Mutating a nanobody against a GCN5 N-acetyltransferase

A tryptophan on a target loop, next to a phenylalanine, was the landmark of this site on the N-acetyltransferase GCN5 from Paeniclostridium sordellii. All structures and binding outcomes here were computed, not measured.

The target: MESLFSCFDKFNAGNYIIRHINENDYEDIYSIYGDAEVMKYDIGNLLKSLDEAKNSIETIHRGILNKWFIRWAIIDKYTYEFIGTIAFHHFEFDKHKVQIGYNLKKSYWRRGIMSDVLKLTIDYLQSNSLLETIEASIDDENVASVKLVEKLGFKLSNRENNKLIFTKKLI

The starting nanobody, numbered sequentially rather than by an antibody scheme: EVQLVESGGGLVQAGGSLRLFCAASGFTVSKYDMAWLRQAPGKRREWVALINHGFGTLYADSVKDRFTISRDNAKNTVSLQMNSLKPEDTAIYFCARIERGIISLWGQGTQVTVSS

Here is the predicted structure of the unmutated complex.
């Protein structure tokens, strides 16, 4: 699992490129995490400025450097547009286990994009990182996300307050 | 209500010490990565210190070995011990909650002024 933090600058996921977020992505980070509809099921304040997006990129870089969490950019392979992010957090290195999170810009919803990206990203991780288990914690009202992970073979394994915990075993 | 409230700021002489506190309500700090950032007059907010949900800590080079971030899970607080303060440490200090690298909550800030 530690190899996730030192792996490629980018890799292909079908029609998408998965790459590290860099300092020039701050406008796209703001457009995602400053959008109330994208962030509907997340707790807390939206980003309120481009400077807050720059601060978040700094924390992303430091988190990756210290193996605390990962957030990668999802890029359209043909237009080069930044369309969303995928994250890995709450690493349990001794159990080869990680939690997954994701966001897309609103204009890219309901096109099967996140399903394709997640499937191919999980396949990549399974082949390259000795990952055994992936979990997702999803607001029980977020029906679209629940259906997405069920389609990808995740099974409901627990419930904590308003969060459904889905688990996918890769081995 | 979900919020962060900073306290403990004030005026202090160069070389002195000060301890800031960040009280969280509406969520459990131990489930999140937490940070202190600061904004000096005319400058952009910059990160100062990070603490992850597992007690790992990181510091900006400018404050390393002088500042210590810590968490008290029983009191649901994060604190910043600031030693050997310099005039360039003068700023508004903000507590922040971080979710997977994204800052998701800010406090109102507390003023620290370091006189020469």
């Amino acid at each position: 699992m530690e190899s996730l933090f030192s792996c490629f600058d980018k890799f292909n996921a079908g029609n998408y490129i998965i790459r590290h977020i860099n300092e020039n992505d701050y406008e796209d980070i703001y457009s995602i995490y400053g959008d109330a509809e994208v962030m509907k099921y997340d707790i807390g304040n939206l980003l309120k400025s481009l400077d807050e997006a720059k601060n978040s990129i700094e924390t992303i870089h430091r988190g990756i450097l210290n193996k605390w969490f990962i957030r990668w950019a999802i890029i359209d392979k043909y237009t080069y547009e930044f369309i969303g992010t995928i994250a890995f957090h709450h690493f349990e290195f001794d159990k080869h286990k990680v939690q997954i999170g994701y966001n897309l810009k609103k204009s890219y919803w309901r096109r099967g994009i996140m399903s394709d990206v997640l499937k191919l990203t999980i396949d990549y991780l399974q082949s390259n990182s000795l990952l055994e288990t992936i979990e997702a914690s999803i607001d029980d009202e977020n029906v679209a996300s629940v259906k997405l992970v069920e389609k990808l073979g995740f099974k409901l394994s627990n419930r904590e307050n308003n969060k459904l915990i889905f688990t996918k075993k890769l081995i | 209500e979900v919020q962060l409230v900073e306290s403990g700021g004030g005026l202090v002489q160069a070389g002195g010490s000060l301890r800031l506190f960040c009280a969280a309500s509406g969520f459990t700090v131990s489930k999140y990565d937490m940070a202190w950032l600061r904004q000096a007059p005319g400058k952009r907010r910059e990160w100062v210190a990070l603490i992850n949900h597992g007690f790992g800590t990181l510091y900006a080079d400018s404050v390393k070995d002088r500042f210590t971030i810590s968490r008290d899970n029983a009191k649901n607080t994060v604190s910043l011990q600031m030693n050997s303060l310099k005039p360039e440490d003068t700023a508004i200090y903000f507590c922040a909650r971080i979710e997977r690298g994204i800052i998701s909550l800010w406090g109102q800030g507390t003023q620290v002024t370091v006189s020469s």

At the start, the binder's CDR2 lay against that tryptophan, Trp68. CDR3 reached toward target Tyr33 and Arg71, and the framework leaned on the target helix carrying Asn55 and Arg62. Each variant was built on the best design so far, called the reference.

1. In terms of predicted binding, Asn52 to Thr in CDR2 was a large step backward from the reference. The asparagine had rested against target Trp68. The variant could not be placed reliably on the target, so its contacts offered no explanation.

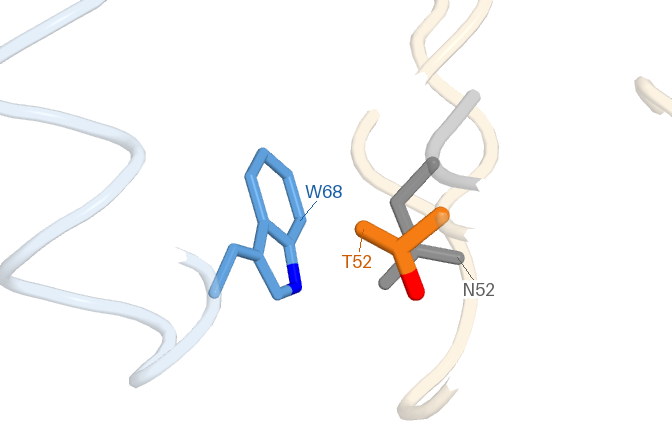
Binder Asn52 (gray) to Thr (orange), with target Trp68 (blue). The close-ups each come from a single predicted structure, whose polar contacts are dashed; the discussion ignores those that don't recur across predictions.

2. When Thr57 to Val went into CDR2, predicted affinity held. Both side chains only grazed target Trp68, suggesting that the hydroxyl contributed little. The reference kept threonine.

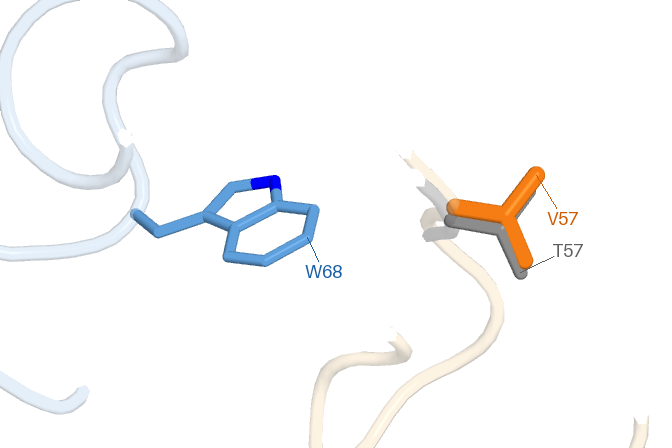
Thr57 to Val, with target Trp68.

3. Asp33 to Asn in CDR1 and Ile102 to Met in CDR3, placed together in the reference, shifted modelled binding sharply downward. The aspartate had touched target Phe69, and the isoleucine target Tyr33 and Arg71. No dependable complex emerged, and neither mutation could be blamed alone.

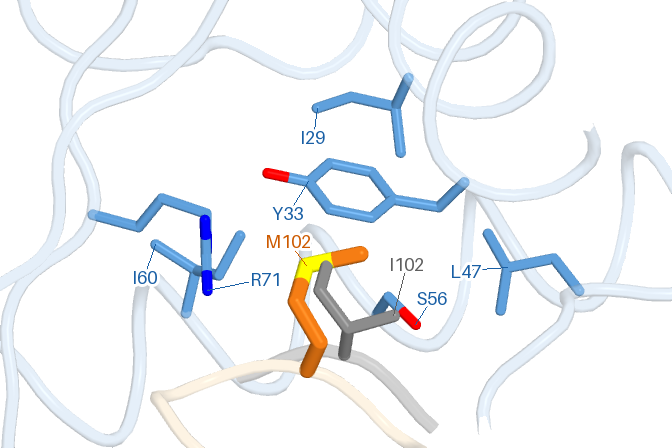
Ile102 to Met, with target Tyr33, Leu47 and Arg71.

4. With Asn52 to Phe and Leu58 to Phe in CDR2, the binder was expected to bind far more loosely. Both original residues had met target Trp68, and the leucine also met target Asn66. Two added rings may have crowded this loop, although the variant's position was uncertain.

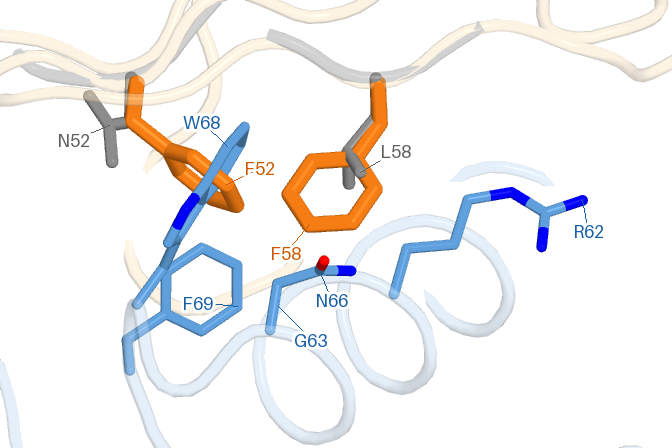
Asn52 to Phe and Leu58 to Phe, laid onto the earlier design's pose, with target Arg62, Asn66 and Trp68.

5. The Gly101 to Ile variant's computed affinity sank far below the reference. This CDR3 glycine had just brushed target Ser56, Thr59, Ile60 and Phe69. A branched side chain probably lacked room there, but no trustworthy structure showed it.

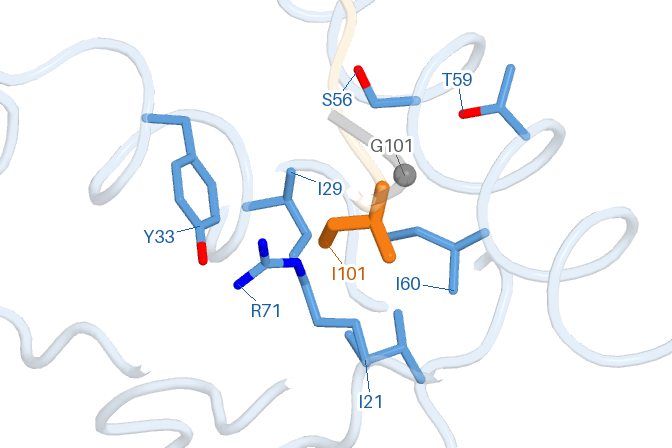
Gly101 to Ile, laid onto the earlier design's pose, with target Ser56, Thr59 and Ile60.

6. For Asn52 to Asp, the prediction was a much worse binder. Aspartate kept roughly the same shape but brought a negative charge where a neutral amide had met target Trp68. Without a reliable placement, the cause remained open.

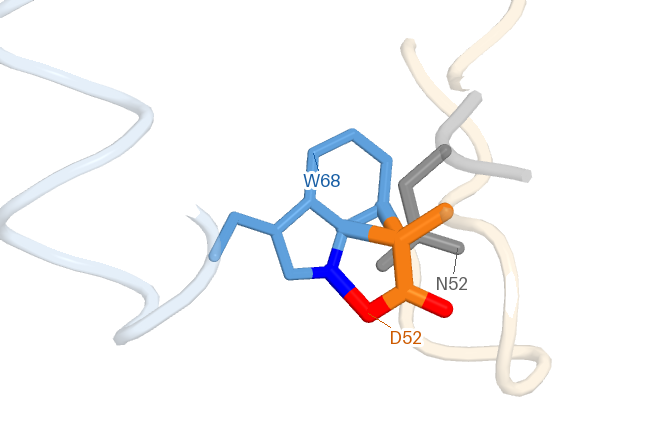
Asn52 to Asp, with target Trp68.

7. In modelled binding, Ile51 to Val in CDR2 with Gly101 to Leu in CDR3 was a major setback, and no convincing complex formed. The isoleucine had only skimmed target Trp68. Crowding at binder position 101 again seemed plausible, though the two mutations were not separated.

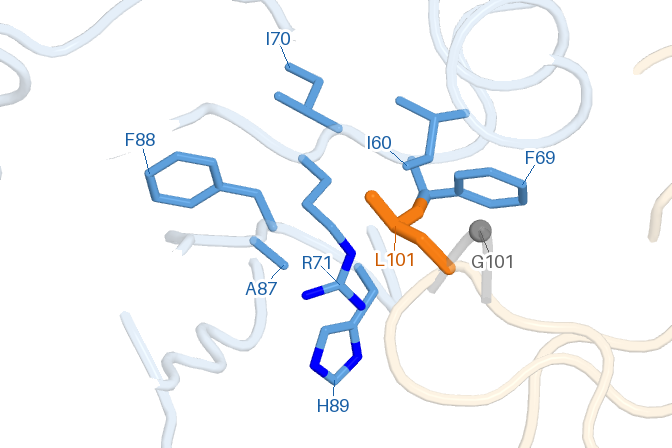
Gly101 to Leu, with target Ile60, Phe69 and Arg71.

8. When Ser104 to Gly went into CDR3, predicted affinity rose greatly, and this variant became the reference. Serine had made a backbone hydrogen bond to target Asn45, while the glycine backbone bonded to both Asn45 and Lys48. Binder Ile98 also settled against target Phe69, and binder Ile103 against target Thr59, although binder Arg97 lost its bond to the target's Ile43 backbone. Glycine's flexibility may have let the loop seat more closely.

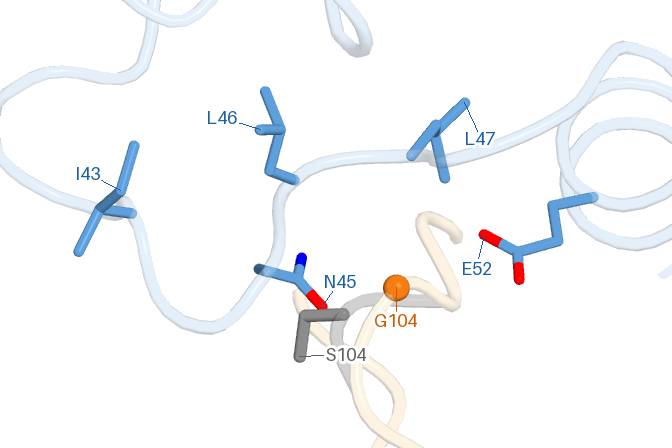
Ser104 to Gly, with target Asn45, Leu46 and Leu47.

9. Ile102 to Tyr, placed in the new reference, shifted computed binding very unfavorably. The isoleucine had nestled among target Tyr33, Leu47 and Arg71. A larger ring with a polar tip probably fitted poorly, though the variant's placement was too doubtful to confirm that.

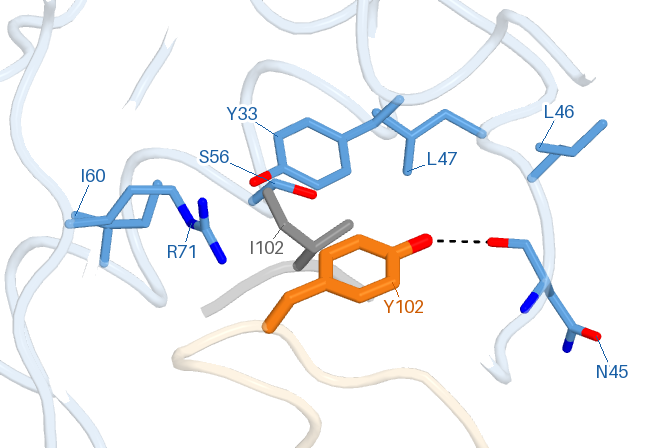
Ile102 to Tyr, with target Tyr33, Leu47 and Arg71.

10. With His53 to Trp in CDR2 and Arg100 to Val in CDR3, the binder was predicted to bind more tightly, and both were carried forward. Tryptophan lay against target His90, as histidine had. Valine kept the backbone hydrogen bond to target Arg71 and contact with target Ala87 and His89, and added packing against target Phe69 and Arg71. Binder Glu99 gained a backbone bond to that arginine, while binder Arg45 lost one to target Asn55. Removing a positive charge beside target Arg71 may have helped, but so may the broader tryptophan ring.

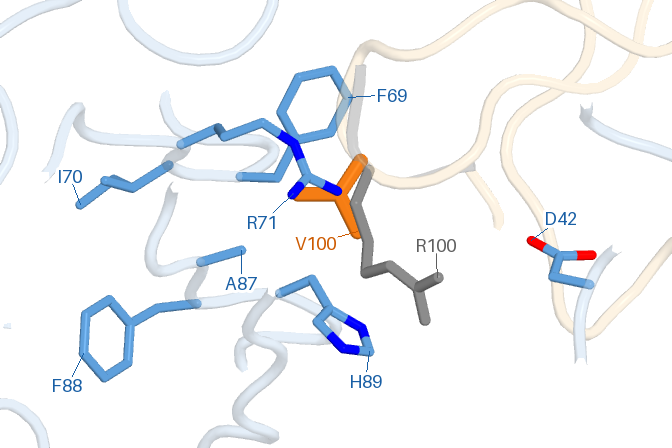
Arg100 to Val, with target Phe69, Arg71 and His89.

11. The Gly101 to Ala variant's expected affinity fell far below the reference. The added methyl pressed against target Thr59, Ile60 and Phe69, which glycine had only grazed. Meanwhile, binder Glu99 lost its bond to target Arg71, and binder Val100 lost its packing with target Phe69. Even this small side chain apparently displaced the loop.

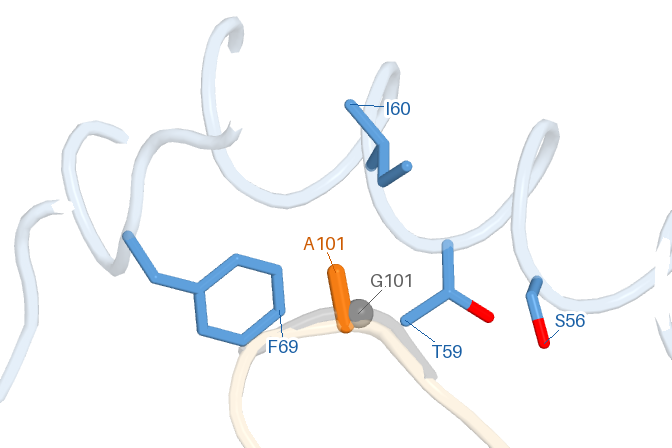
Gly101 to Ala, with target Thr59, Ile60 and Phe69.

12. For Leu50 to Tyr in CDR2 with Ile102 to Leu in CDR3, the prediction was a neutral change, and neither was kept. Tyrosine retained contact with target Trp68 and added hydrogen bonds to target Thr59 and Arg62. The new leucine held target Tyr33 and Arg71 but not Leu47, and binder Arg97 lost a salt bridge to target Asp42. Gains and losses may have cancelled.

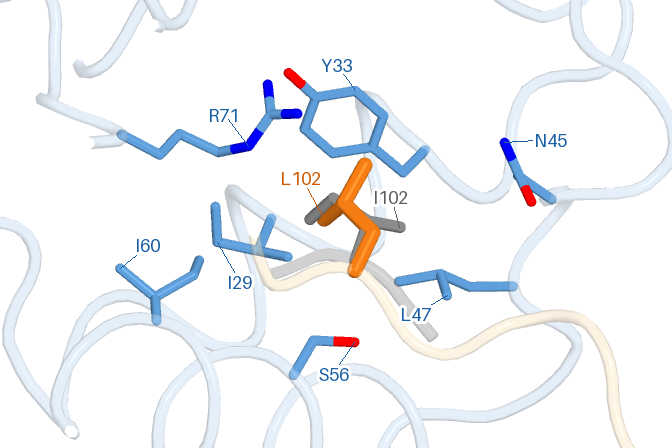
Ile102 to Leu, with target Tyr33, Leu47 and Arg71.

13. In terms of predicted binding, Leu58 to Asp in CDR2 was an improvement, and it joined the reference. Aspartate kept leucine's contacts with target Asn66 and Trp68, adding a hydrogen bond to Asn66 and a salt bridge to target Arg62. A carboxylate seemed to suit this polar patch. Elsewhere, backbone bonds formed from binder Arg45 to target Asn55 and from binder Gly101 to target Thr59, while binder Ile98 left that threonine.

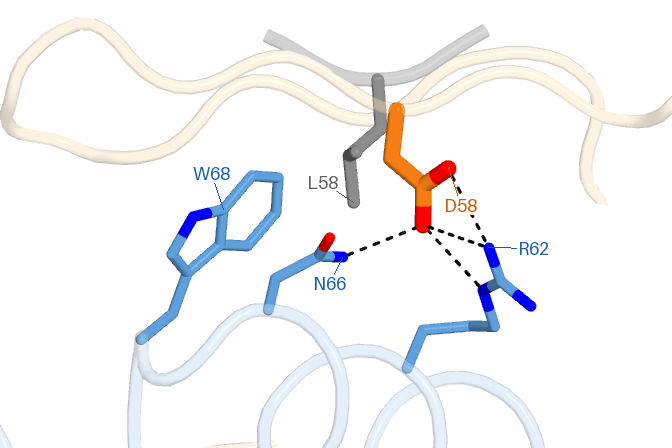
Leu58 to Asp, with target Arg62, Asn66 and Trp68.

14. When Asn52 to Thr and Val100 to Ala went in together, modelled affinity held, and the reference stayed. Threonine still met target Trp68. Alanine kept the backbone bond to target Arg71 and contact with target His89, but shed valine's other packing. The same threonine had been very costly in the first variant, so its effect apparently depended on the rest of the binder.

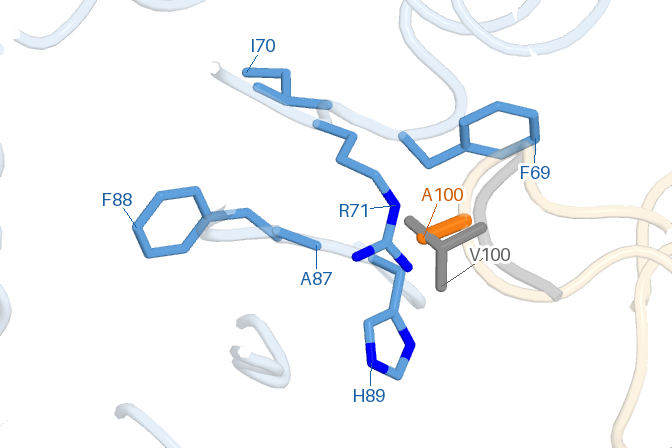
Val100 to Ala, with target Phe69, Arg71 and His89.

15. With Gly56 to Arg in CDR2 and Ile103 to Val in CDR3, computed affinity stayed level, and neither was retained. Arginine lay against target Trp68, which glycine had scarcely reached, without evident benefit. Valine preserved isoleucine's backbone bond to target Ser56 and its contact with target Thr59.

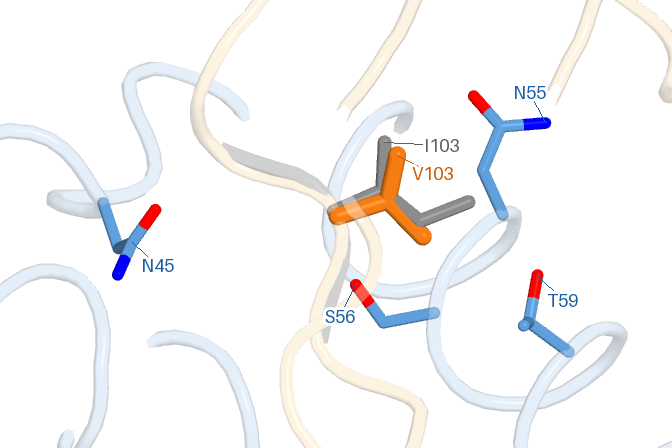
Ile103 to Val, with target Ser56 and Thr59.

16. With Val100 to Ser, the binder was expected to bind as before, so valine stayed. Serine kept contact with target Phe69 and the backbone bond to target Arg71, but gave up packing against target Arg71 and His89. That backbone bond, shared by every residue tried here, perhaps mattered more than side-chain bulk.

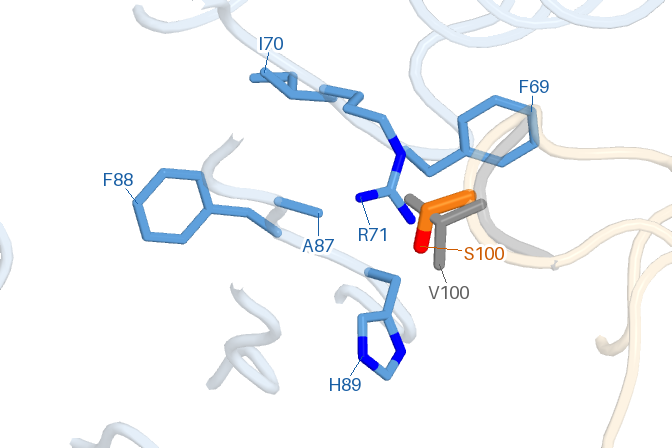
Val100 to Ser, with target Phe69, Arg71 and His89.

The best design was therefore variant 13, predicted to bind far better than the start, with a confidently modelled interface. It carried His53 to Trp, Leu58 to Asp, Arg100 to Val and Ser104 to Gly.

Its sequence: EVQLVESGGGLVQAGGSLRLFCAASGFTVSKYDMAWLRQAPGKRREWVALINWGFGTDYADSVKDRFTISRDNAKNTVSLQMNSLKPEDTAIYFCARIEVGIIGLWGQGTQVTVSS

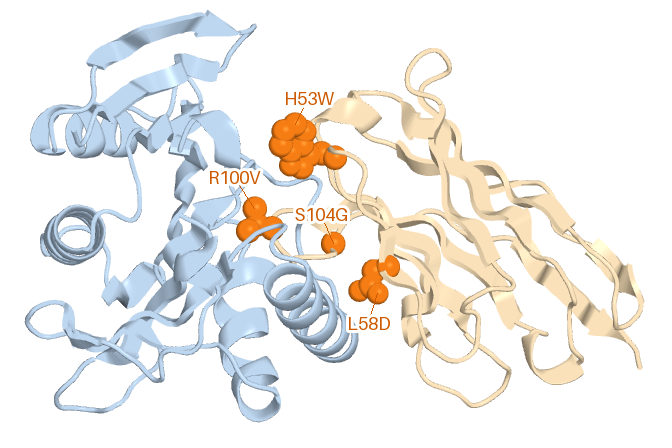
The final complex, with the target pale blue, the binder pale orange and the side chains that differ from the start as orange spheres.

What did this target want? The predictions favored a close-fitting CDR3 held by backbone hydrogen bonds, with binder Gly104 beside target Asn45 and Lys48, and binder Gly101 against the target helix. At binder position 102, they favored isoleucine against target Tyr33, Leu47 and Arg71, with leucine tolerated in a paired change. Binder position 100 accepted small, uncharged residues beside target Arg71.

In CDR2, the predictions favored aspartate at 58, facing target Arg62 and Asn66. Tryptophan at 53, against target His90, was supported only together with valine at 100, and asparagine was the safest choice at 52, against target Trp68. The clearest things to avoid in the binder were side chains at 101, even a methyl, tyrosine at 102 and, at least in the starting design, aspartate or threonine at 52.